# An antibody Fv against a rhodanese-like protein from Bacillota

The target was a rhodanese-like domain-containing protein from Bacillota, and the sequence used may represent a single domain. The site was largely helical, with a methionine-rich surface bordered by polar loops and charged side chains.

Target sequence: MGQTISQTDFEALMTIKKINIIDVREEHEYHLGHIPNVLNIPLSRLSTSLDQFKQDETYYLVCQSGGRSQMACMMLAQLGINAINVQGGMMEWRGPIE

Starting Fv: VH: QVQLVESGPEMRKPGESLKISCKTSGYSLRKFAMAWVRQLPGKGLQWMGIILARISEIRYHPSVQGHVTMSTDSSLTTAYLQWSSLKASDTGIYYCARGFDGISPRTAFDSWGQGTLVTVSS VL: DIQLTQSPDSLAVSLGERATINCKSSQSLLGISSGLDNLAWYQHKSGQPPKLLFFWAKFRYSGVSDRFSGSGSGTDFTLTIDNLQAEDVALYYCQHLSDETSNFGQGTKLEIK

This is the structural model for those sequences.
């Protein structure tokens, strides 16, 4: 079961505490513009990069439209990793880009 | 809350044209792939093709290539499936289905229209 | 072109028992760099649209009962339904997720014995 967060709530949460954010887009998408200081673990490598996740941490996943990150969140949850999908992904992101 | 609403049932004769629609609700076709899947009488599900509107691509299963045309409206809220000349063998139920990604055909389908019954008979 | 062959074509299983449906692919569906199998499972009940059960072979879609499980890799895949209930009567399909086409298996009809 994947949990989700709206763009508005995600942006508000970022202003009040440090959260773990993962961009699951492919590297070329990430390099064209991404949320500052956010780790990129492409979906194509996610299942072979599981050692980068801690089961007592919560991760917020972002992709382009929210679809790939939804699949990734459902997969991670079934592997015991707490993951929350950012609805609408980068297409709806209105914050800083680097 | 994603919804796909298809146009209603259609009755036609062989040789007639037809265009059926799938209207999306709560998002743009630019965000997610849209496929057409049919079920002919006594047969299983058949993937007919997929619209990847974000990258301006449409891919057809070879068995329907040249027989059907898939398209979208300019606002990217409605997908269409159309025939210029129907055959009796086109009788069946036609589903639209949403994929997870707007740029890759490698997708499962998590939201489906209710199905459009198309009946083609003399 | 990738062919999916399901077995059996139909089966009847007693309430509360286990149903097993197999899907065999003519080519490996395992993504080499991703490590994920490009296969999905669907339930199709009469009068309803298909319902996604599993993606990447073994990952359950939201809202799908934990009585269902998906397994397998490469060319051989299995959908298992434990503690069979009357509402599980349906056609079941596997589907490959390919760059060219996305074909379904021929379907497996599940009935209560």
């Amino acid at each position: 079961m994947g949990q989700t967060i709206s763009q508005t709530d995600f942006e508000a949460l970022m202003t009040i505490k440090k959260i773990n954010i993962i961009d699951v887009r492919e590297e070329h998408e990430y390099h064209l513009g991404h949320i500052p200081n956010v780790l990129n673990i492409p979906l194509s490598r996610l299942s072979t990069s599981l050692d980068q996740f801690k089961q007592d941490e919560t991760y917020y996943l972002v992709c382009q439209s929210g679809g790939r990150s939804q699949m990734a969140c459902m997969m991670l949850a079934q592997l015991g990793i707490n993951a929350i999908n950012v609805q609408g992904g980068m297409m709806e992101w209105r914050g800083p880009i680097e | 809350q994603v919804q796909l609403v298809e146009s209603g049932p259609e009755m036609r004769k062989p040789g007639e044209s037809l265009k059926i629609s799938c209207k999306t609700s709560g998002y743009s076709l630019r965000k997610f792939a849209m496929a057409w899947v049919r079920q002919l009488p006594g047969k299983g599900l058949q993937w007919m093709g997929i619209i990847l509107a974000r990258i301006s691509e449409i891919r057809y299963h070879p068995s329907v290539q040249g027989h059907v045309t898939m398209s979208t409206d300019s606002s990217l809220t409605t997908a269409y499936l159309q025939w210029s000349s129907l055959k009796a063998s086109d009788t069946g139920i036609y589903y639209c289905a949403r994929g997870f990604d707007g740029i890759s055909p490698r997708t499962a389908f998590d939201s489906w229209g209710q199905g459009t019954l198309v009946t083609v008979s003399s | 072109d990738i062919q999916l062959t399901q077995s059996p074509d139909s089966l009847a299983v007693s309430l509360g028992e286990r149903a097993t449906i197999n899907c065999k692919s003519s080519q490996s569906l395992l993504g080499i760099s991703s490590g994920l199998d490009n296969l999905a499972w669907y339930q199709h009940k009469s009068g309803q649209p298909p319902k996604l059960l599993f993606f990447w072979a073994k990952f359950r879609y939201s809202g799908v009962s934990d009585r269902f499980s998906g397994s397998g890799s490469g060319t051989d895949f299995t959908l298992t339904i434990d503690n069979l209930q009357a509402e599980d009567v349906a056609l079941y399909y596997c589907q490959h997720l390919s760059d060219e086409t996305s074909n379904f298996g021929q379907g497996t009809k599940l009935e209560i014995k």

Residues were numbered sequentially along each chain; antibody residues are marked heavy or light, and all others belong to the target. All structures and outcomes came from computation, and none was measured experimentally. Each design was compared with the parent sequence, meaning the best one up to that point.

## The light-chain contact surface and heavy CDR-H3

The first design combined heavy R98W + light F59Y. Heavy R98, at the base of CDR-H3, had no stable target contact, while light F59 in CDR-L2 rested against M75, Q78 and L79. The result was a large predicted loss. No reliable binding arrangement emerged, and the effect of replacing the arginine could not be separated from that of adding a hydroxyl to the phenyl ring.

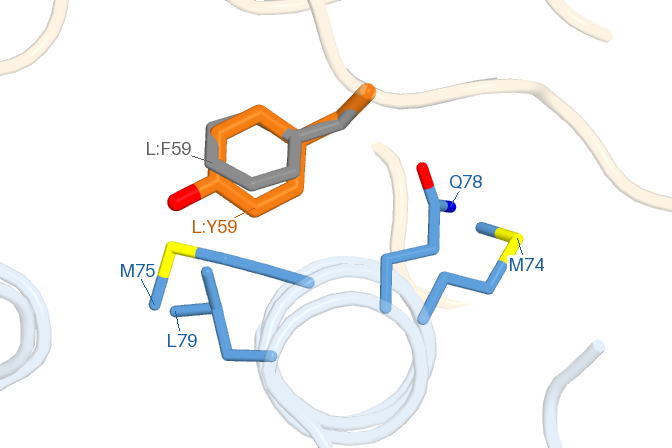
Light F59Y overlaid on the parent pose near target M75, Q78 and L79, with the old side chain gray, the new one orange and target residues blue. Dashes in these pictures mark polar contacts in a single prediction; the text goes by what most predictions agree on, which may be fewer bonds.

Heavy D110M + light S34F altered a CDR-H3 aspartate without lasting target contact and a CDR-L1 serine that lay against S44 and formed backbone hydrogen bonds with S44 and S47. This design greatly underperformed in silico, and its placement was uncertain. A phenyl ring may have been too bulky for that close backbone approach, although the heavy-chain change could also have been responsible.

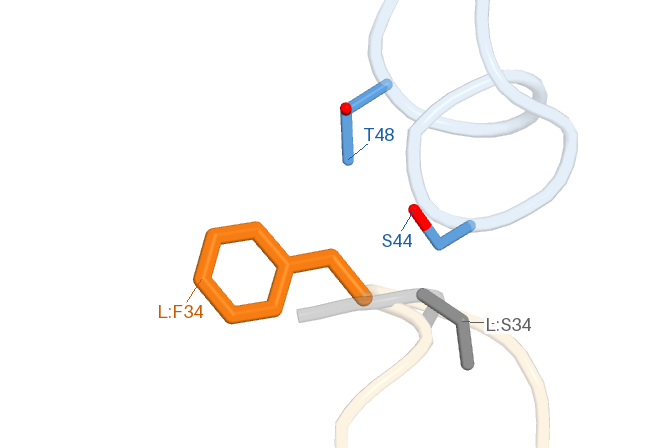
Light S34F beside target S44 and T48.

Heavy F32L + heavy F100T removed aromatic rings from CDR-H1, against S65 and G67, and from CDR-H3, against M71. The design performed on a par with the parent sequence and was not retained. Heavy L32 only grazed S65 and G67, but heavy T100 kept the M71 contact and formed a main-chain hydrogen bond with R68, while light Y61 reached M71. These additions may have offset the reduced packing.

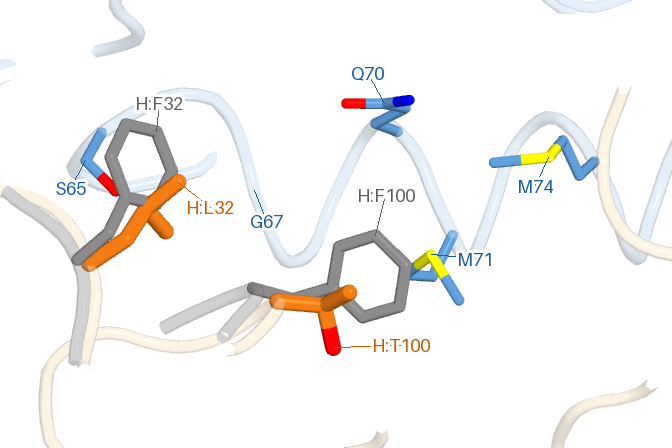
Heavy F32L + heavy F100T with target S65, G67 and M71.

Light F55Y + light F59Y added hydroxyls to the framework ring covering M71 and M74 and to the CDR-L2 ring covering M75, Q78 and L79. A large predicted loss followed, with no dependable model of the complex. Burying a hydroxyl without a hydrogen-bond partner is costly, which might explain the poor fit to this mostly nonpolar surface.

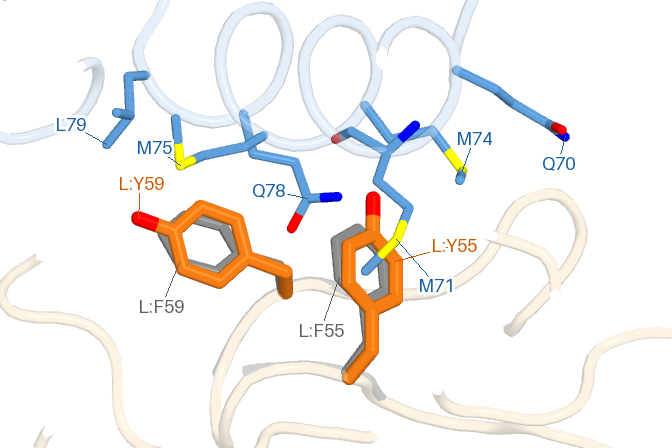
Light F55Y + light F59Y overlaid on the parent pose near target M71, M74, M75 and L79.

Light W56I replaced the CDR-L2 tryptophan nestled against L43, M71 and M75. On its own, this change made the Fv underperform severely in silico. The new contacts could not be established, but isoleucine is also hydrophobic, so the size and flat face of the indole probably mattered here.

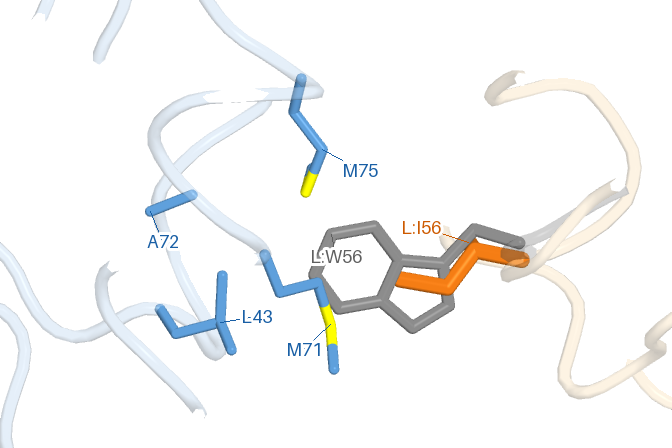
Light W56I among target L43, M71, A72 and M75.

Heavy G102I put a branched side chain on a CDR-H3 glycine that had no consistent contact with the target. The predicted loss was large, and the Fv could not be placed with confidence. In this sequence background, the loop may have been unable to accommodate the added bulk.

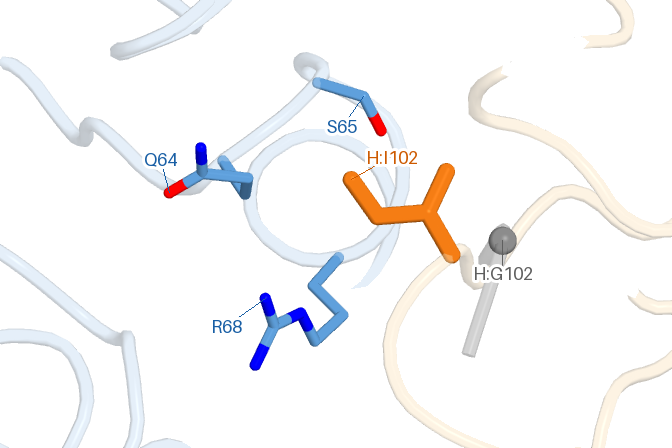
Heavy G102I overlaid on the parent pose near target Q64, S65 and R68.

Light F55Y + light S62D changed the ring over M71 and M74 together with a serine that only brushed M74. The pair underperformed by a wide margin in silico and yielded no trustworthy geometry. Extra polarity beside the methionines was a plausible cause, though neither change was examined alone.

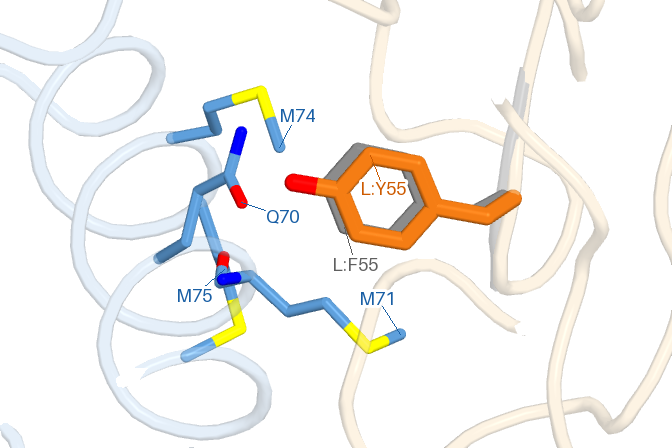
Light F55Y overlaid on the parent pose near target Q70, M71, M74 and M75.

Heavy R98E reversed the charge at the base of CDR-H3, where the arginine made no persistent target contact. It produced a large predicted loss and left the binding mode unresolved. Direct contacts did not explain this; the arginine may have supported the shape of the loop.

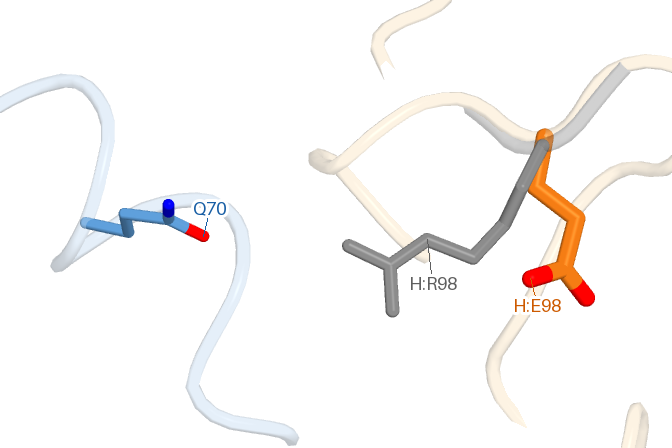
Heavy R98E overlaid on the parent pose near target Q70.

Heavy R98N + heavy F100S put smaller, neutral polar residues in place of that arginine and the ring touching M71. The design underperformed in silico, again without a reliable pose. Lost loop support, lost packing or both could have contributed. The starting Fv remained the parent sequence.

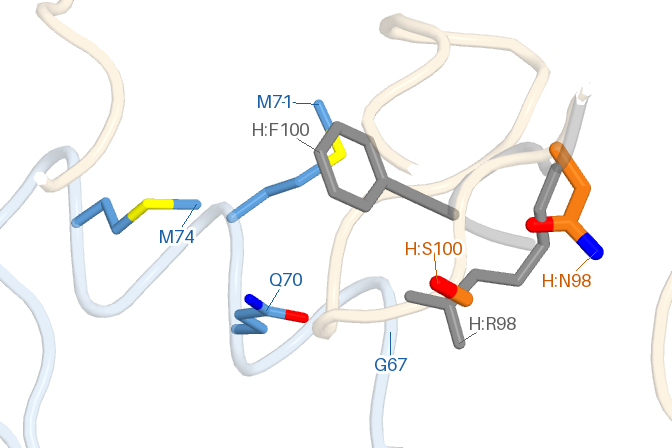
Heavy R98N + heavy F100S overlaid on the parent pose near target G67, Q70, M71 and M74.

## Heavy CDR-H2 and the light-chain loops

Heavy R54Y + heavy I55R changed adjacent CDR-H2 residues, of which the arginine lay against Q64 and the isoleucine had no regular target partner. The design gave a predicted gain and became the parent sequence. Heavy Y54 now leaned on M91, while heavy R55 made no stable contact. Elsewhere, heavy I103 met R68 and light S62 hydrogen-bonded to the M1 backbone. Aromatic rings pair well with methionine, which offered a likely explanation, although the two changes were not separated.

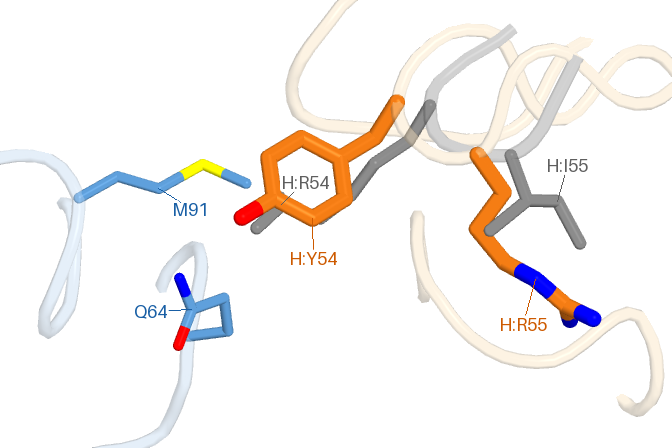
Heavy R54Y + heavy I55R with target Q64 and M91.

Light S34D + light F59Y altered the serine bonded to S44 and S47 and the ring on M75, Q78 and L79. Relative to the new parent sequence, the predicted loss was large. No credible complex was obtained; either a carboxylate close to the target backbone or a hydroxyl beside nonpolar residues could have been unfavorable.

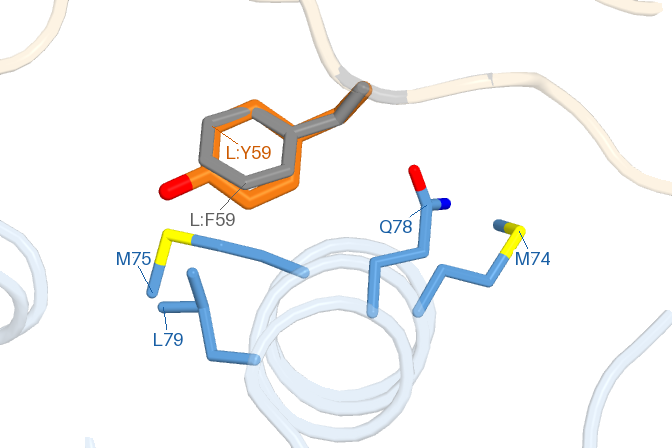
Light F59Y overlaid on the parent pose near target M74, M75, Q78 and L79.

## Heavy CDR-H1 and CDR-H3 near Q64 and M91

Heavy R30T shortened a CDR-H1 residue in marginal contact with M91. This design underperformed the parent sequence in silico. The threonine still skimmed M91, and the hydrogen bond from light S62 to M1 disappeared. The local contacts offered no clear explanation.

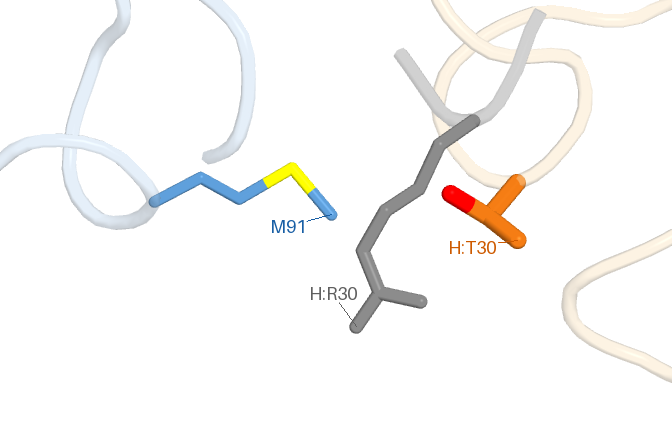
Heavy R30T beside target M91.

Heavy R30T + heavy G102I joined the same change near M91 to replacement of the CDR-H3 glycine, which still lacked a steady target contact. The combination outperformed the parent sequence in silico, and both changes were carried forward. Heavy I102 settled against Q64, while heavy T30 stayed at the fringe of M91. Heavy Y54 gained contact with Q64, and heavy F100 with G67 and R68. In exchange, heavy K31 left M91, heavy F32 left G67, and light S62 lost its bond to M1.

Each change had given a predicted loss alone, so the benefit apparently depended on context. Because heavy G102I had first been tried before the CDR-H2 changes, those changes, heavy T30 or both may have allowed the isoleucine to fit.

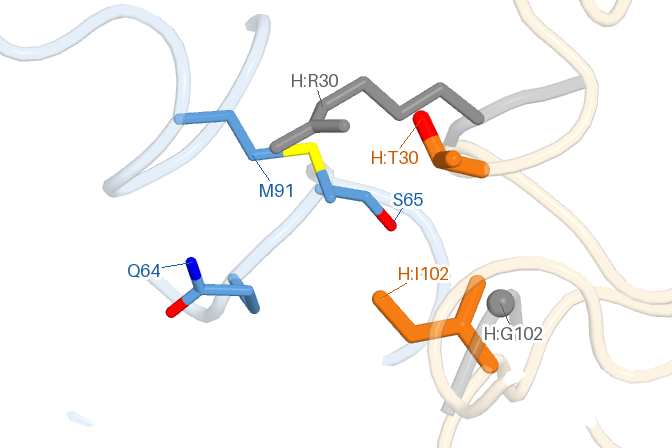
Heavy R30T + heavy G102I with target Q64, S65 and M91.

## The helix from G67 to L79

Light F59Y + light R60S modified the ring on M75, Q78 and L79 and the neighboring arginine, which made a backbone hydrogen bond to Q78. The design underperformed sharply in silico, and its contacts could not be assigned. Every design containing light F59Y had shown a large predicted loss, which cast suspicion on the hydroxyl, although another change always accompanied it.

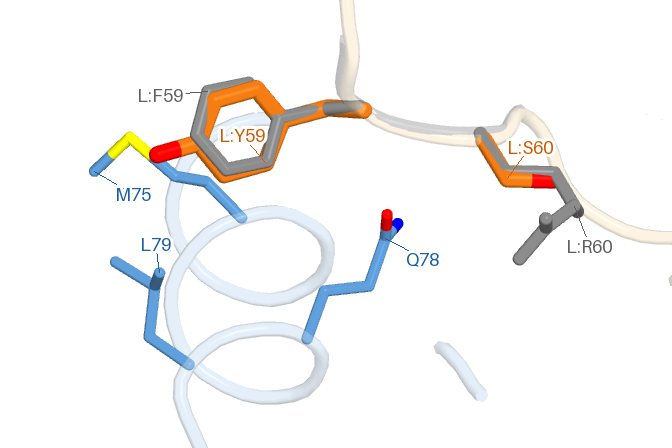
Light F59Y + light R60S overlaid on the parent pose near target M75, Q78 and L79.

Heavy A108P replaced a CDR-H3 alanine that had no sustained contact with the target. It brought a predicted gain and was kept. The proline pressed against M71, heavy F100 exchanged R68 for Q70 and M74, and light L36 reached M75, while light Y61 lost contact with M71. The proline ring probably added nonpolar surface and may have stiffened the loop in a shape suited to the helix.

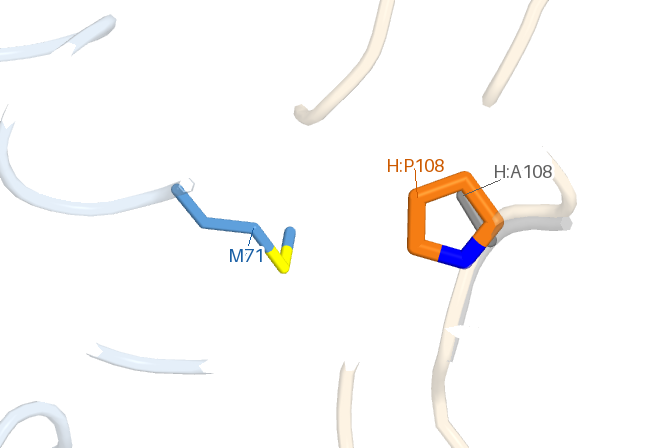
Heavy A108P beside target M71.

## The interface as a whole

The best design carried heavy R30T + R54Y + I55R + G102I + A108P and an unchanged light chain. It far outperformed the starting Fv in silico, and its interface was predicted with confidence.

Final Fv: VH: QVQLVESGPEMRKPGESLKISCKTSGYSLTKFAMAWVRQLPGKGLQWMGIILAYRSEIRYHPSVQGHVTMSTDSSLTTAYLQWSSLKASDTGIYYCARGFDIISPRTPFDSWGQGTLVTVSS VL: DIQLTQSPDSLAVSLGERATINCKSSQSLLGISSGLDNLAWYQHKSGQPPKLLFFWAKFRYSGVSDRFSGSGSGTDFTLTIDNLQAEDVALYYCQHLSDETSNFGQGTKLEIK

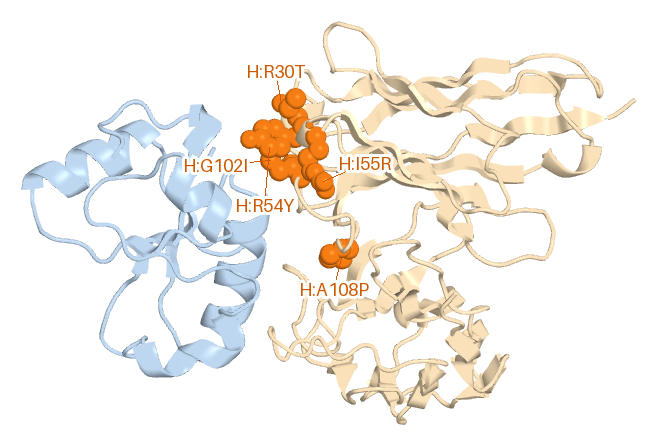
The final complex, with the target pale blue, the Fv pale orange and side chains that differ from the start shown as orange spheres.

The predictions favored aromatic and nonpolar cover over target M71, M74 and M75. Light F55, W56, F59 and Y61 supplied the aromatic core, flanked by light L36 and heavy F100 and P108, although threonine was tolerated at heavy position 100 in one pairing. Around this patch, hydrogen bonds involving backbone atoms linked light S34 to S44 and S47, light R60 to Q78 and, in the final model, light S62 to M1.

On the more polar side, the favored arrangement paired opposite charges, heavy K31 with E92 and heavy D101 with R68. A tyrosine at heavy position 54 both hydrogen-bonded to Q64 and covered M91. Aliphatic side chains completed the packing, heavy I102 against Q64 and S65 and heavy I103 against E29 and R68, with heavy I102 favored only alongside the CDR-H1 and CDR-H2 changes.

The predictions argued against shrinking light W56 or replacing heavy R98, despite the latter's lack of steady target contact. On the weaker evidence of paired changes, they also disfavored tyrosine at light positions 55 and 59 and a bulky or acidic residue at light position 34.